# Mutating a nanobody against a TilS substrate-binding domain-containing protein

The target is a TilS substrate-binding domain-containing protein from Pseudomonadota.

Target sequence: LNWHRPWLAMPGAALREWLQLEGQSWVEDPSNTDERFTRNRIRARVLPALAQALPAFRETFARSAAHAAQAQEVLIEVATQDLLQVGVPPRIQALQLLSRARQALVLRHWLRQHHATTPSTAQLTELLDQVAACTTRGHRLDLKAGQGHVVREGLQLGWHAD

Starting nanobody, numbered sequentially along the chain: QVQLQESGGGLVQAGGSLRVSCAASGRTSSIKIVAWFRQAPGKEREFLAAMGNLGGTLYGDSVRGRFTISRDYAKNSVDLQLDGLRPEDTAVYYCAAARRYRNFIKAEGYDYWGQGTQVTVSS

In silico complex, binder last:
Amino acid sequence: LNWHRPWLAMPGAALREWLQLEGQSWVEDPSNTDERFTRNRIRARVLPALAQALPAFRETFARSAAHAAQAQEVLIEVATQDLLQVGVPPRIQALQLLSRARQALVLRHWLRQHHATTPSTAQLTELLDQVAACTTRGHRLDLKAGQGHVVREGLQLGWHAD
Amino acid sequence: QVQLQESGGGLVQAGGSLRVSCAASGRTSSIKIVAWFRQAPGKEREFLAAMGNLGGTLYGDSVRGRFTISRDYAKNSVDLQLDGLRPEDTAVYYCAAARRYRNFIKAEGYDYWGQGTQVTVSS
Repeated sequence: LNWHRPWLAMPGAALREWLQLEGQSWVEDPSNTDERFTRNRIRARVLPALAQALPAFRETFARSAAHAAQAQEVLIEVATQDLLQVGVPPRIQALQLLSRARQALVLRHWLRQHHATTPSTAQLTELLDQVAACTTRGHRLDLKAGQGHVVREGLQLGWHAD
Repeated sequence: QVQLQESGGGLVQAGGSLRVSCAASGRTSSIKIVAWFRQAPGKEREFLAAMGNLGGTLYGDSVRGRFTISRDYAKNSVDLQLDGLRPEDTAVYYCAAARRYRNFIKAEGYDYWGQGTQVTVSS
């Protein structure tokens, strides 16, 4: 398996570093000159077993990545349909008819596709809370999201870049 | 890979109606959004309406309530019903389609365009 941190959660990042360090010459550590040192025994016995297991893990990861990509395509399709339904810019009452999960998807999609920005998780969470709180025409909304602000403009949201 | 053909334009008196149609051929299964735009002489293309694969629709402010986008599954077309026409609606009407999700109220969001159909509204 090619060493790569993002797809091997705990053991991938640590495993890559551990295998790289064990496979490259360490600057000689005086404690490592002892024949009782187990590093060479780990390299000789453990690393070949891990290398044999890694090809099967690659195939499992590839299948999981393909399923995730298919799911993402469906999520984008749903977000697009919801955006058409709630409008551009999104109408607040129409957003409130969507589940919170779909509100998150559609708002992220709107900001990404129409304003080239991505809110942090915290920014999006606050935006969802504020949309839910818009039960009267007097409720104000002005929130940082990515590279600008989402604001309330009457019955709909608006966007102002920084 | 996708070809779009508009039809149904023509001359109509103010207050009248027309139906313009957008027929698609080729690899149409890859299309995610179909939209109608129009362009009057000397003006930029104006977004009128869009329809997504699951039937969601959006209308531009200038035509909301007067124009209706719909799908004709038998003809594999996306149609725009133009009601309450005014001389200001005189323009070339264009069908557009996109394979990817982008800003769909802007012309730049579309990959394929038809040649356009002229709608002329006499006063």

None of these binders was made or assayed; all structures and binding effects are predictions.

## Gly55Ala, Thr57Gly, Tyr101Phe and Phe104His

Introduced together into the starting binder, these mutations lowered the predicted affinity. In CDR3, Tyr101 had packed against target Ile76, Glu77 and Thr80, and Phe104 against target Leu83, Leu84 and Val88; the two CDR2 residues had only grazed the target. The variant could not be placed reliably. Polar histidine may have suited the hydrophobic patch poorly, but no mutation could be blamed individually. The starting design remained the template for further mutation.

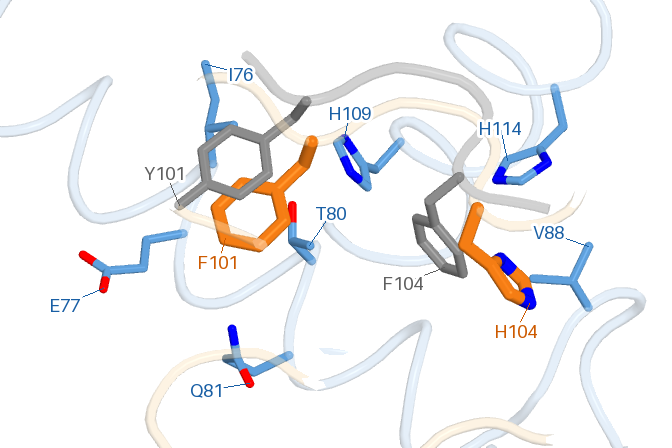
Tyr101Phe and Phe104His overlaid on the earlier pose, with old side chains gray, new ones orange and target residues, including Ile76, Glu77, Thr80 and Val88, blue. These views use one predicted model apiece and draw its polar contacts as dashes; the description keeps to bonds found in a majority of the models.

## Leu54His

With Leu54His, the binder was predicted to bind much more loosely. Leu54 in CDR2 had rested against target Glu77 and Gln81, and the variant had no dependable pose. Even polar side chains have nonpolar stems, which leucine probably covered better than a histidine ring could.

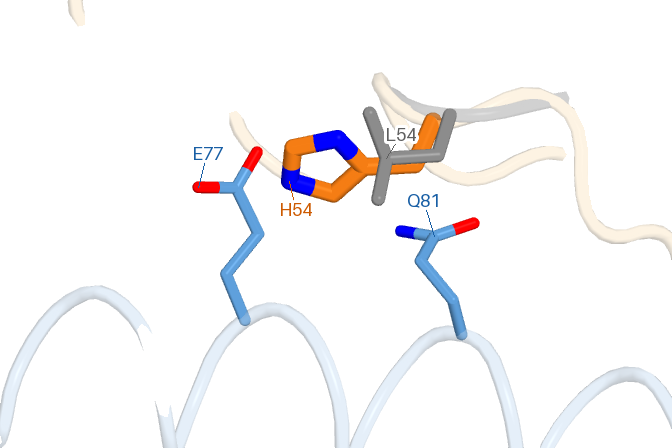
Leu54His overlaid on the earlier pose, beside target Glu77 and Gln81.

## Gly52Asp

In terms of predicted binding, Gly52Asp was a large step backward. Gly52 in CDR2 had only brushed target Leu84, yet the variant's placement became uncertain. Aspartate may have forced bulk and charge into a tight space beside a hydrophobic residue.

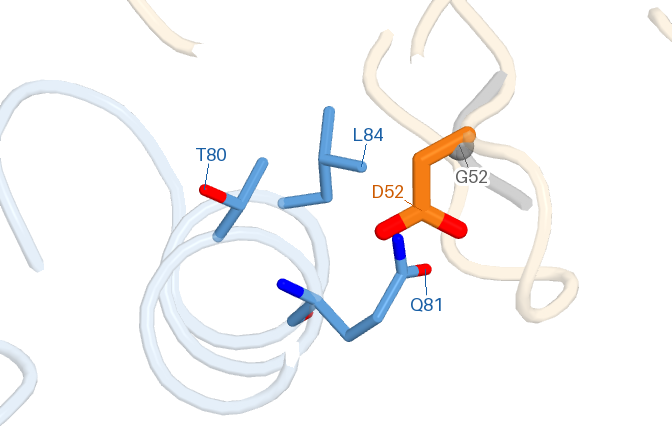
Gly52Asp overlaid on the earlier pose, near target Thr80, Gln81 and Leu84.

## Gly56Gln

Gly56Gln gave a severely compromised predicted affinity. The backbone of Gly56 in CDR2 had hydrogen-bonded to target Gln81, and no convincing complex emerged after the mutation. So close an approach probably left too little room for a long side chain.

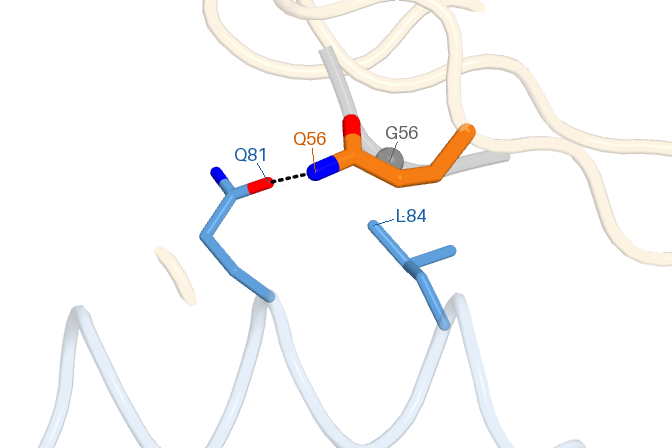
Gly56Gln with target Gln81 and Leu84.

## Arg102Gly

The Arg102Gly variant was predicted to bind more tightly and became the template. Arg102 in CDR3 had grazed target Gln113, and glycine made only slight contact with Gln113 and His114. The gain appeared next door, where binder Tyr101 acquired a hydrogen bond to target Glu77. Removing arginine may have let the loop settle differently.

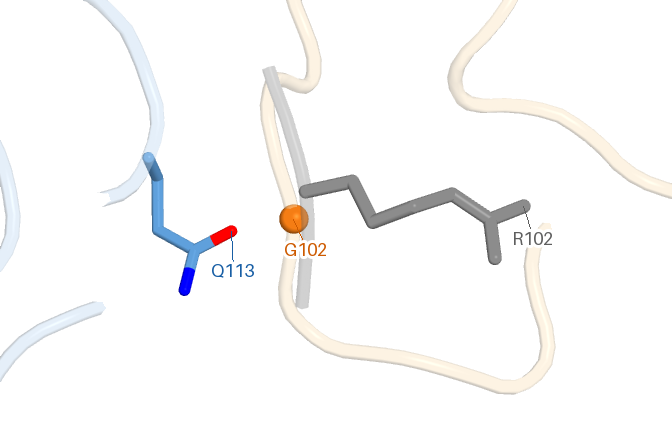
Arg102Gly beside target Gln113.

## Tyr101Gln

For modelled binding, Tyr101Gln fell far behind the template. Tyrosine had both packed against target Ile76, Glu77 and Thr80 and hydrogen-bonded to Glu77; with glutamine, the pose was unresolved. Glutamine can form hydrogen bonds, but presumably could not replace the ring's broad surface.

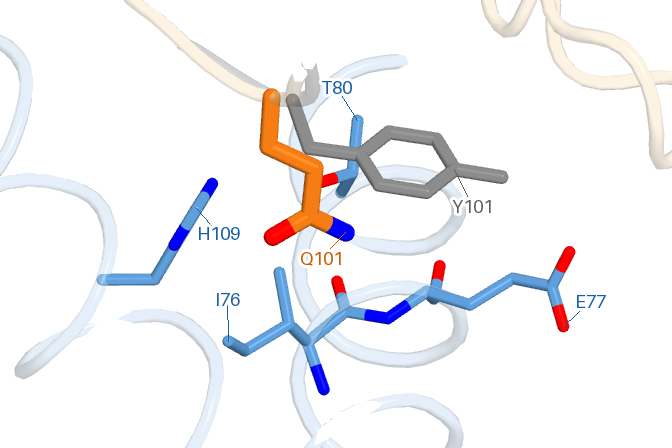
Tyr101Gln overlaid on the earlier pose, among target Ile76, Glu77, Thr80 and His109.

## Leu58Phe

Introduced into CDR2, Leu58Phe improved the predicted affinity and was carried forward. Leucine had packed against target Leu84 and Val88, and phenylalanine also reached Gly87, although binder Phe104 lost contact with target Thr80. A glycine leaves its backbone exposed, which plausibly offered a good seat for a flat ring.

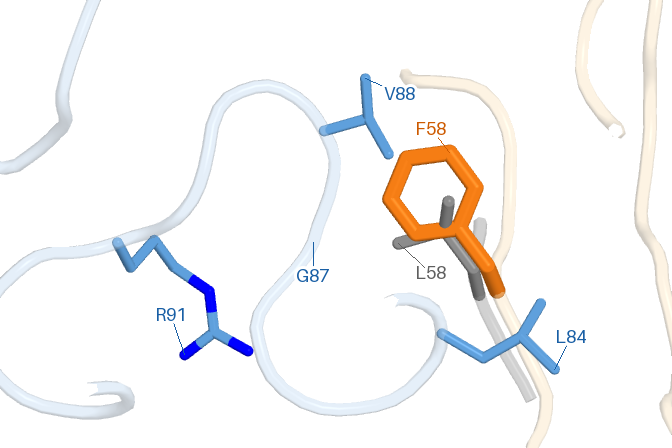
Leu58Phe with target Leu84, Gly87, Val88 and Arg91.

## Gly102Leu

With Gly102Leu, binding was predicted to be far looser. Glycine had lightly touched target Gln113 and His114, whereas leucine made no consistent contact. Binder Tyr101 lost its hydrogen bond to target Glu77, and binder Ile105 lost its packing against target Val88 and His114. In this template, leucine apparently unsettled the surrounding loop.

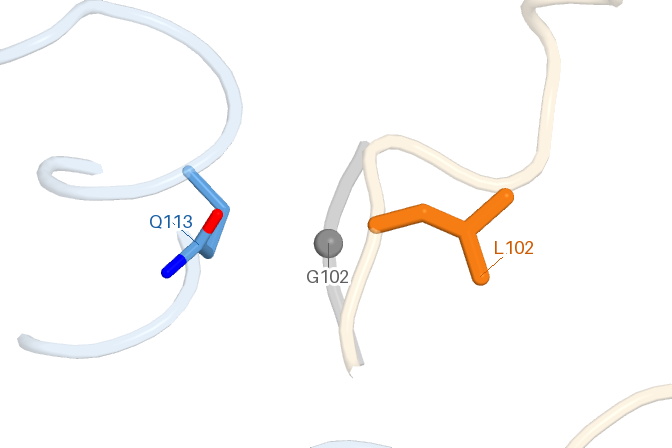
Gly102Leu beside target Gln113.

## Tyr101Lys

In predicted binding, Tyr101Lys was a major setback. Lysine might in principle have paired with target Glu77, but the variant had no reliable pose. A flexible, charged chain seemed a poor substitute for a ring lying across target Ile76, Glu77 and Thr80.

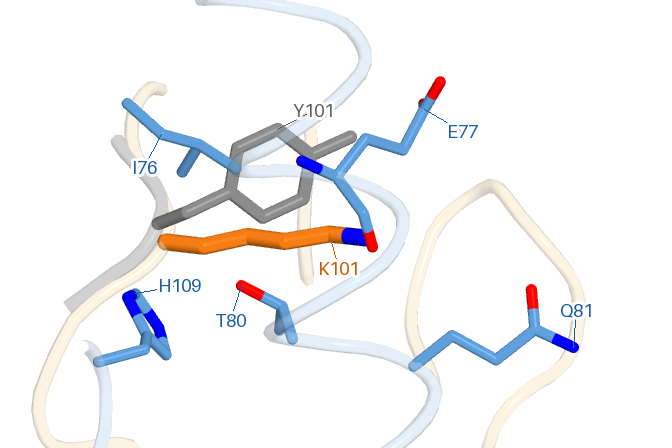
Tyr101Lys overlaid on the earlier pose, near target Ile76, Glu77 and Thr80.

## Asn53His

Placed in CDR2, Asn53His sharply reduced the computed affinity. Asn53 had made only glancing contact with target Glu77, and the variant could not be positioned with confidence. That slight contact did not explain so large a loss, though the bulkier ring may have crowded the loop.

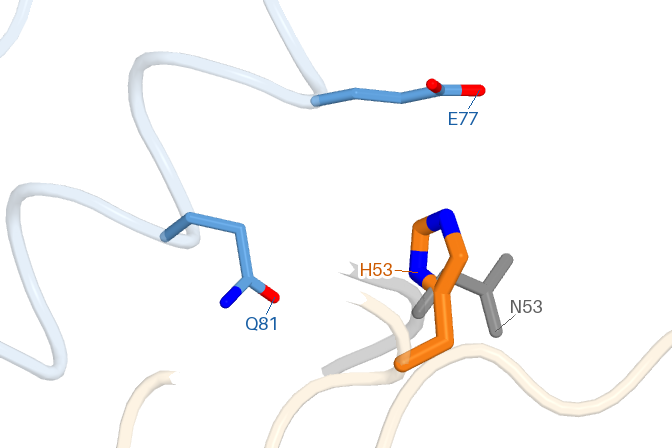
Asn53His with target Glu77 and Gln81.

## Ala50Gly, Leu54Pro, Gly56Asp and Thr57Ile

This CDR2 variant was predicted to bind far more weakly than the template. Leu54 had packed against target Glu77 and Gln81, while the other mutated residues had each brushed target Leu84, with Gly56 also skimming Gln81 and Gln85. No trustworthy pose remained. Proline could have distorted the loop, and aspartate could have been hard to bury, but their effects were not separable.

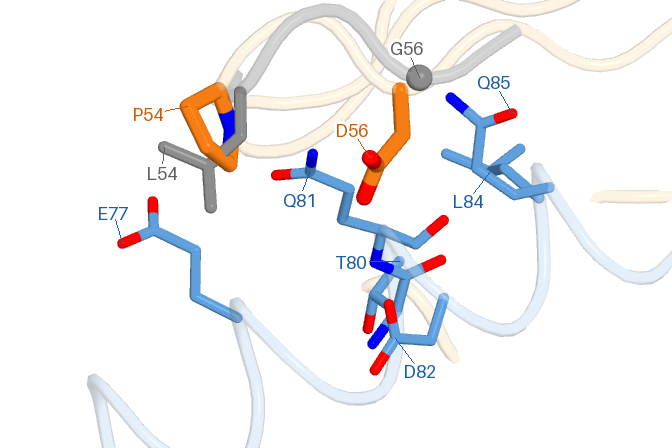
Leu54Pro and Gly56Asp overlaid on the earlier pose, near target Glu77, Gln81, Leu84 and Gln85.

## Asn103Asp

In terms of predicted binding, Asn103Asp was a long step backward. Asn103 in CDR3 had packed against target His114 and hydrogen-bonded to it; the aspartate variant had no well-defined pose. Aspartate keeps nearly the same shape but trades a hydrogen-bond donor for a negative charge, suggesting that this site needed the neutral amide.

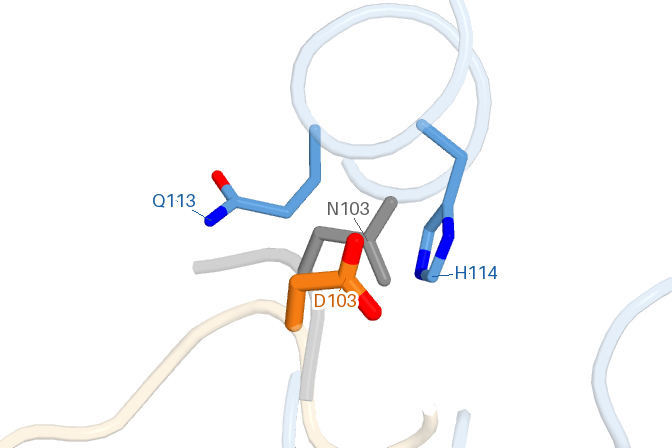
Asn103Asp with target Gln113 and His114.

## Gly56Ala, Phe58Tyr, Gly102Leu and Gly109Ser

Introduced together, these mutations improved the predicted affinity, and all entered the template. Where Gly56 had only skimmed the surface, alanine packed against target Gln81 and Leu84 and made a backbone hydrogen bond to Gln81. Tyr58 kept phenylalanine's packing and added a hydrogen bond to the backbone of target Val88. Binder Asn53 and the backbone of binder Leu54 also gained hydrogen bonds to Gln81.

In CDR3, Leu102 merely grazed target Gln113, and position 109 had no consistent contact before or after. Gly102Leu had been strongly unfavorable alone, so its effect apparently depended on context or was outweighed. The new CDR2 contacts offered the likeliest explanation, but no single mutation could be credited.

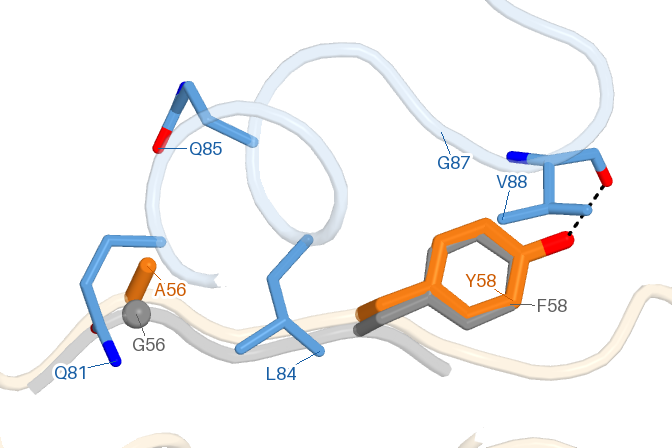
Phe58Tyr and Gly56Ala with target Gln81, Leu84, Gln85, Gly87 and Val88.

## Ile105Leu

With Ile105Leu, the binder was expected to grip the target more tightly, and the mutation was retained. Isoleucine at this CDR3 position had packed against target His114; leucine also reached Val88, while binder Tyr58 gave up its packing there. Branching farther from the backbone may have helped leucine span the two target residues.

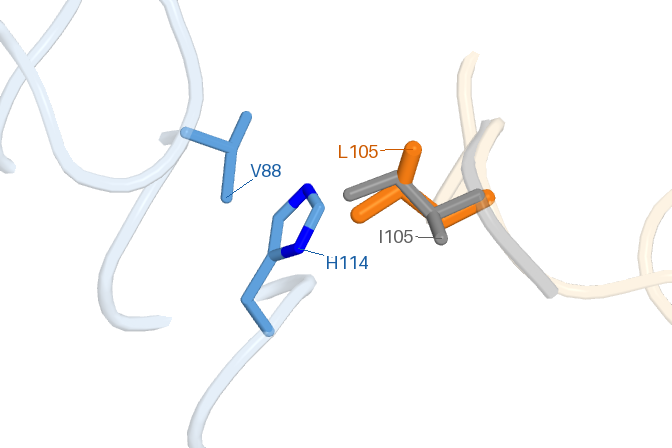
Ile105Leu with target Val88 and His114.

## Asn53Asp, Leu102Ala, Asn103Leu and Leu105Glu

For computed binding, this combination was far inferior to the template. Binder Asn53 had by then hydrogen-bonded to target Glu77, Asn103 had bonded to target His114, and Leu105 had packed against target Val88 and His114; Leu102 had contributed little contact. The variant could not be placed reliably. Charge repulsion at Glu77, a lost hydrogen bond at His114 and a carboxylate beside Val88 were all plausible causes, none tested separately.

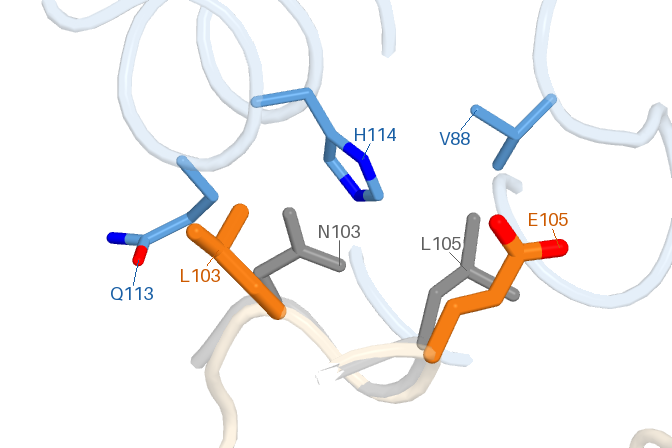
Asn103Leu and Leu105Glu overlaid on the earlier pose, near target Val88, Gln113 and His114.

## Ala56Thr

Introduced into the template, Ala56Thr compromised the predicted affinity. Threonine still hydrogen-bonded to target Gln81 and packed against Leu84, and it reached Gln85, but alanine's backbone bond and packing with Gln81 were gone. The branched side chain may have been too large for the closest fit.

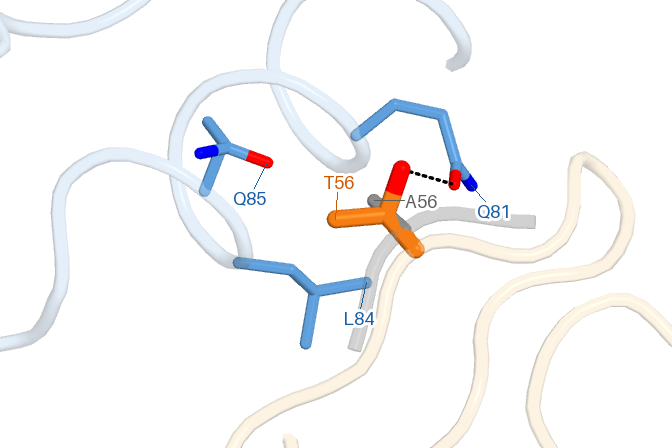
Ala56Thr with target Gln81, Leu84 and Gln85.

## Tyr101Glu

The Tyr101Glu variant was predicted to bind much more loosely. Of tyrosine's contacts with target Ile76, Glu77 and Thr80, glutamate kept only the packing against Thr80. The binder shifted, and its Asn53 also lost the hydrogen bond to Glu77. Charge repulsion probably compounded the loss of the ring.

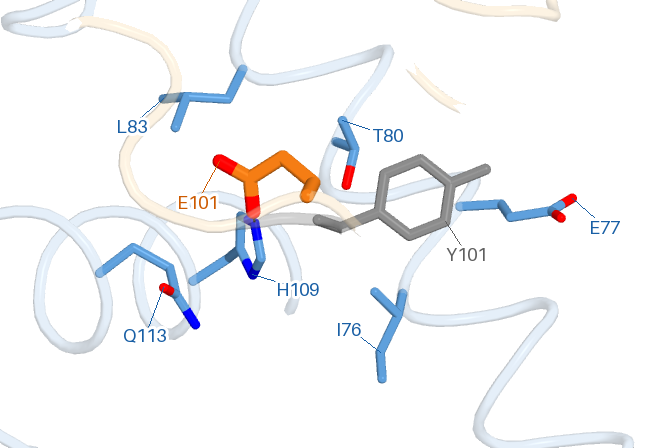
Tyr101Glu among target Ile76, Glu77, Thr80, Leu83, His109 and Gln113.

## The final design

The best design was the template produced by Ile105Leu. Relative to the start it carried Gly56Ala, Leu58Tyr, Arg102Leu, Ile105Leu and Gly109Ser, and it was predicted to bind far better, with a confidently modelled interface.

Final sequence: QVQLQESGGGLVQAGGSLRVSCAASGRTSSIKIVAWFRQAPGKEREFLAAMGNLGATYYGDSVRGRFTISRDYAKNSVDLQLDGLRPEDTAVYYCAAARRYLNFLKAESYDYWGQGTQVTVSS

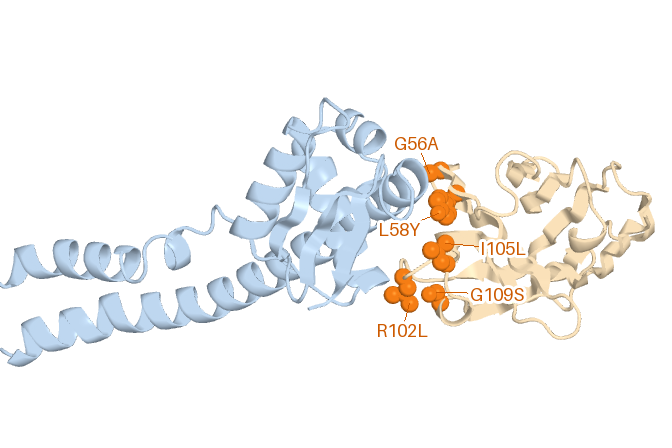
The final complex, with the target pale blue, the binder pale orange and side chains that differ from the start as orange spheres.

## What the target wants from a binder

The predictions favored aromatic and aliphatic packing on the target's helical surface and adjoining loop, supported by hydrogen bonds from uncharged groups. In CDR3, they favored tyrosine at 101, covering target Ile76, Glu77 and Thr80 and bonding to Glu77; glutamine, lysine and glutamate all fared far worse. Asn103 supplied an amide for target His114, and leucine at 105 bridged target Val88 and His114. Phe104 covered target Leu83, Leu84 and Val88, though it was never varied alone. Position 102 appeared to act indirectly, with no clear preference across templates.

In CDR2, the predictions favored glycine at 52, asparagine at 53 near target Glu77, and leucine at 54 against Glu77 and Gln81. Position 56 suited a very small residue, with alanine fitting against target Gln81 and Leu84. Position 58 suited an aromatic ring over target Leu84 and Gly87, where tyrosine could also bond to the Val88 backbone.

The changes to avoid, by these predictions, were added bulk at binder positions 52, 53 and 56, histidine at 54, loss of the ring at 101, and negative charge at 52, 101 or 103. Even residues with little target contact could be costly to replace.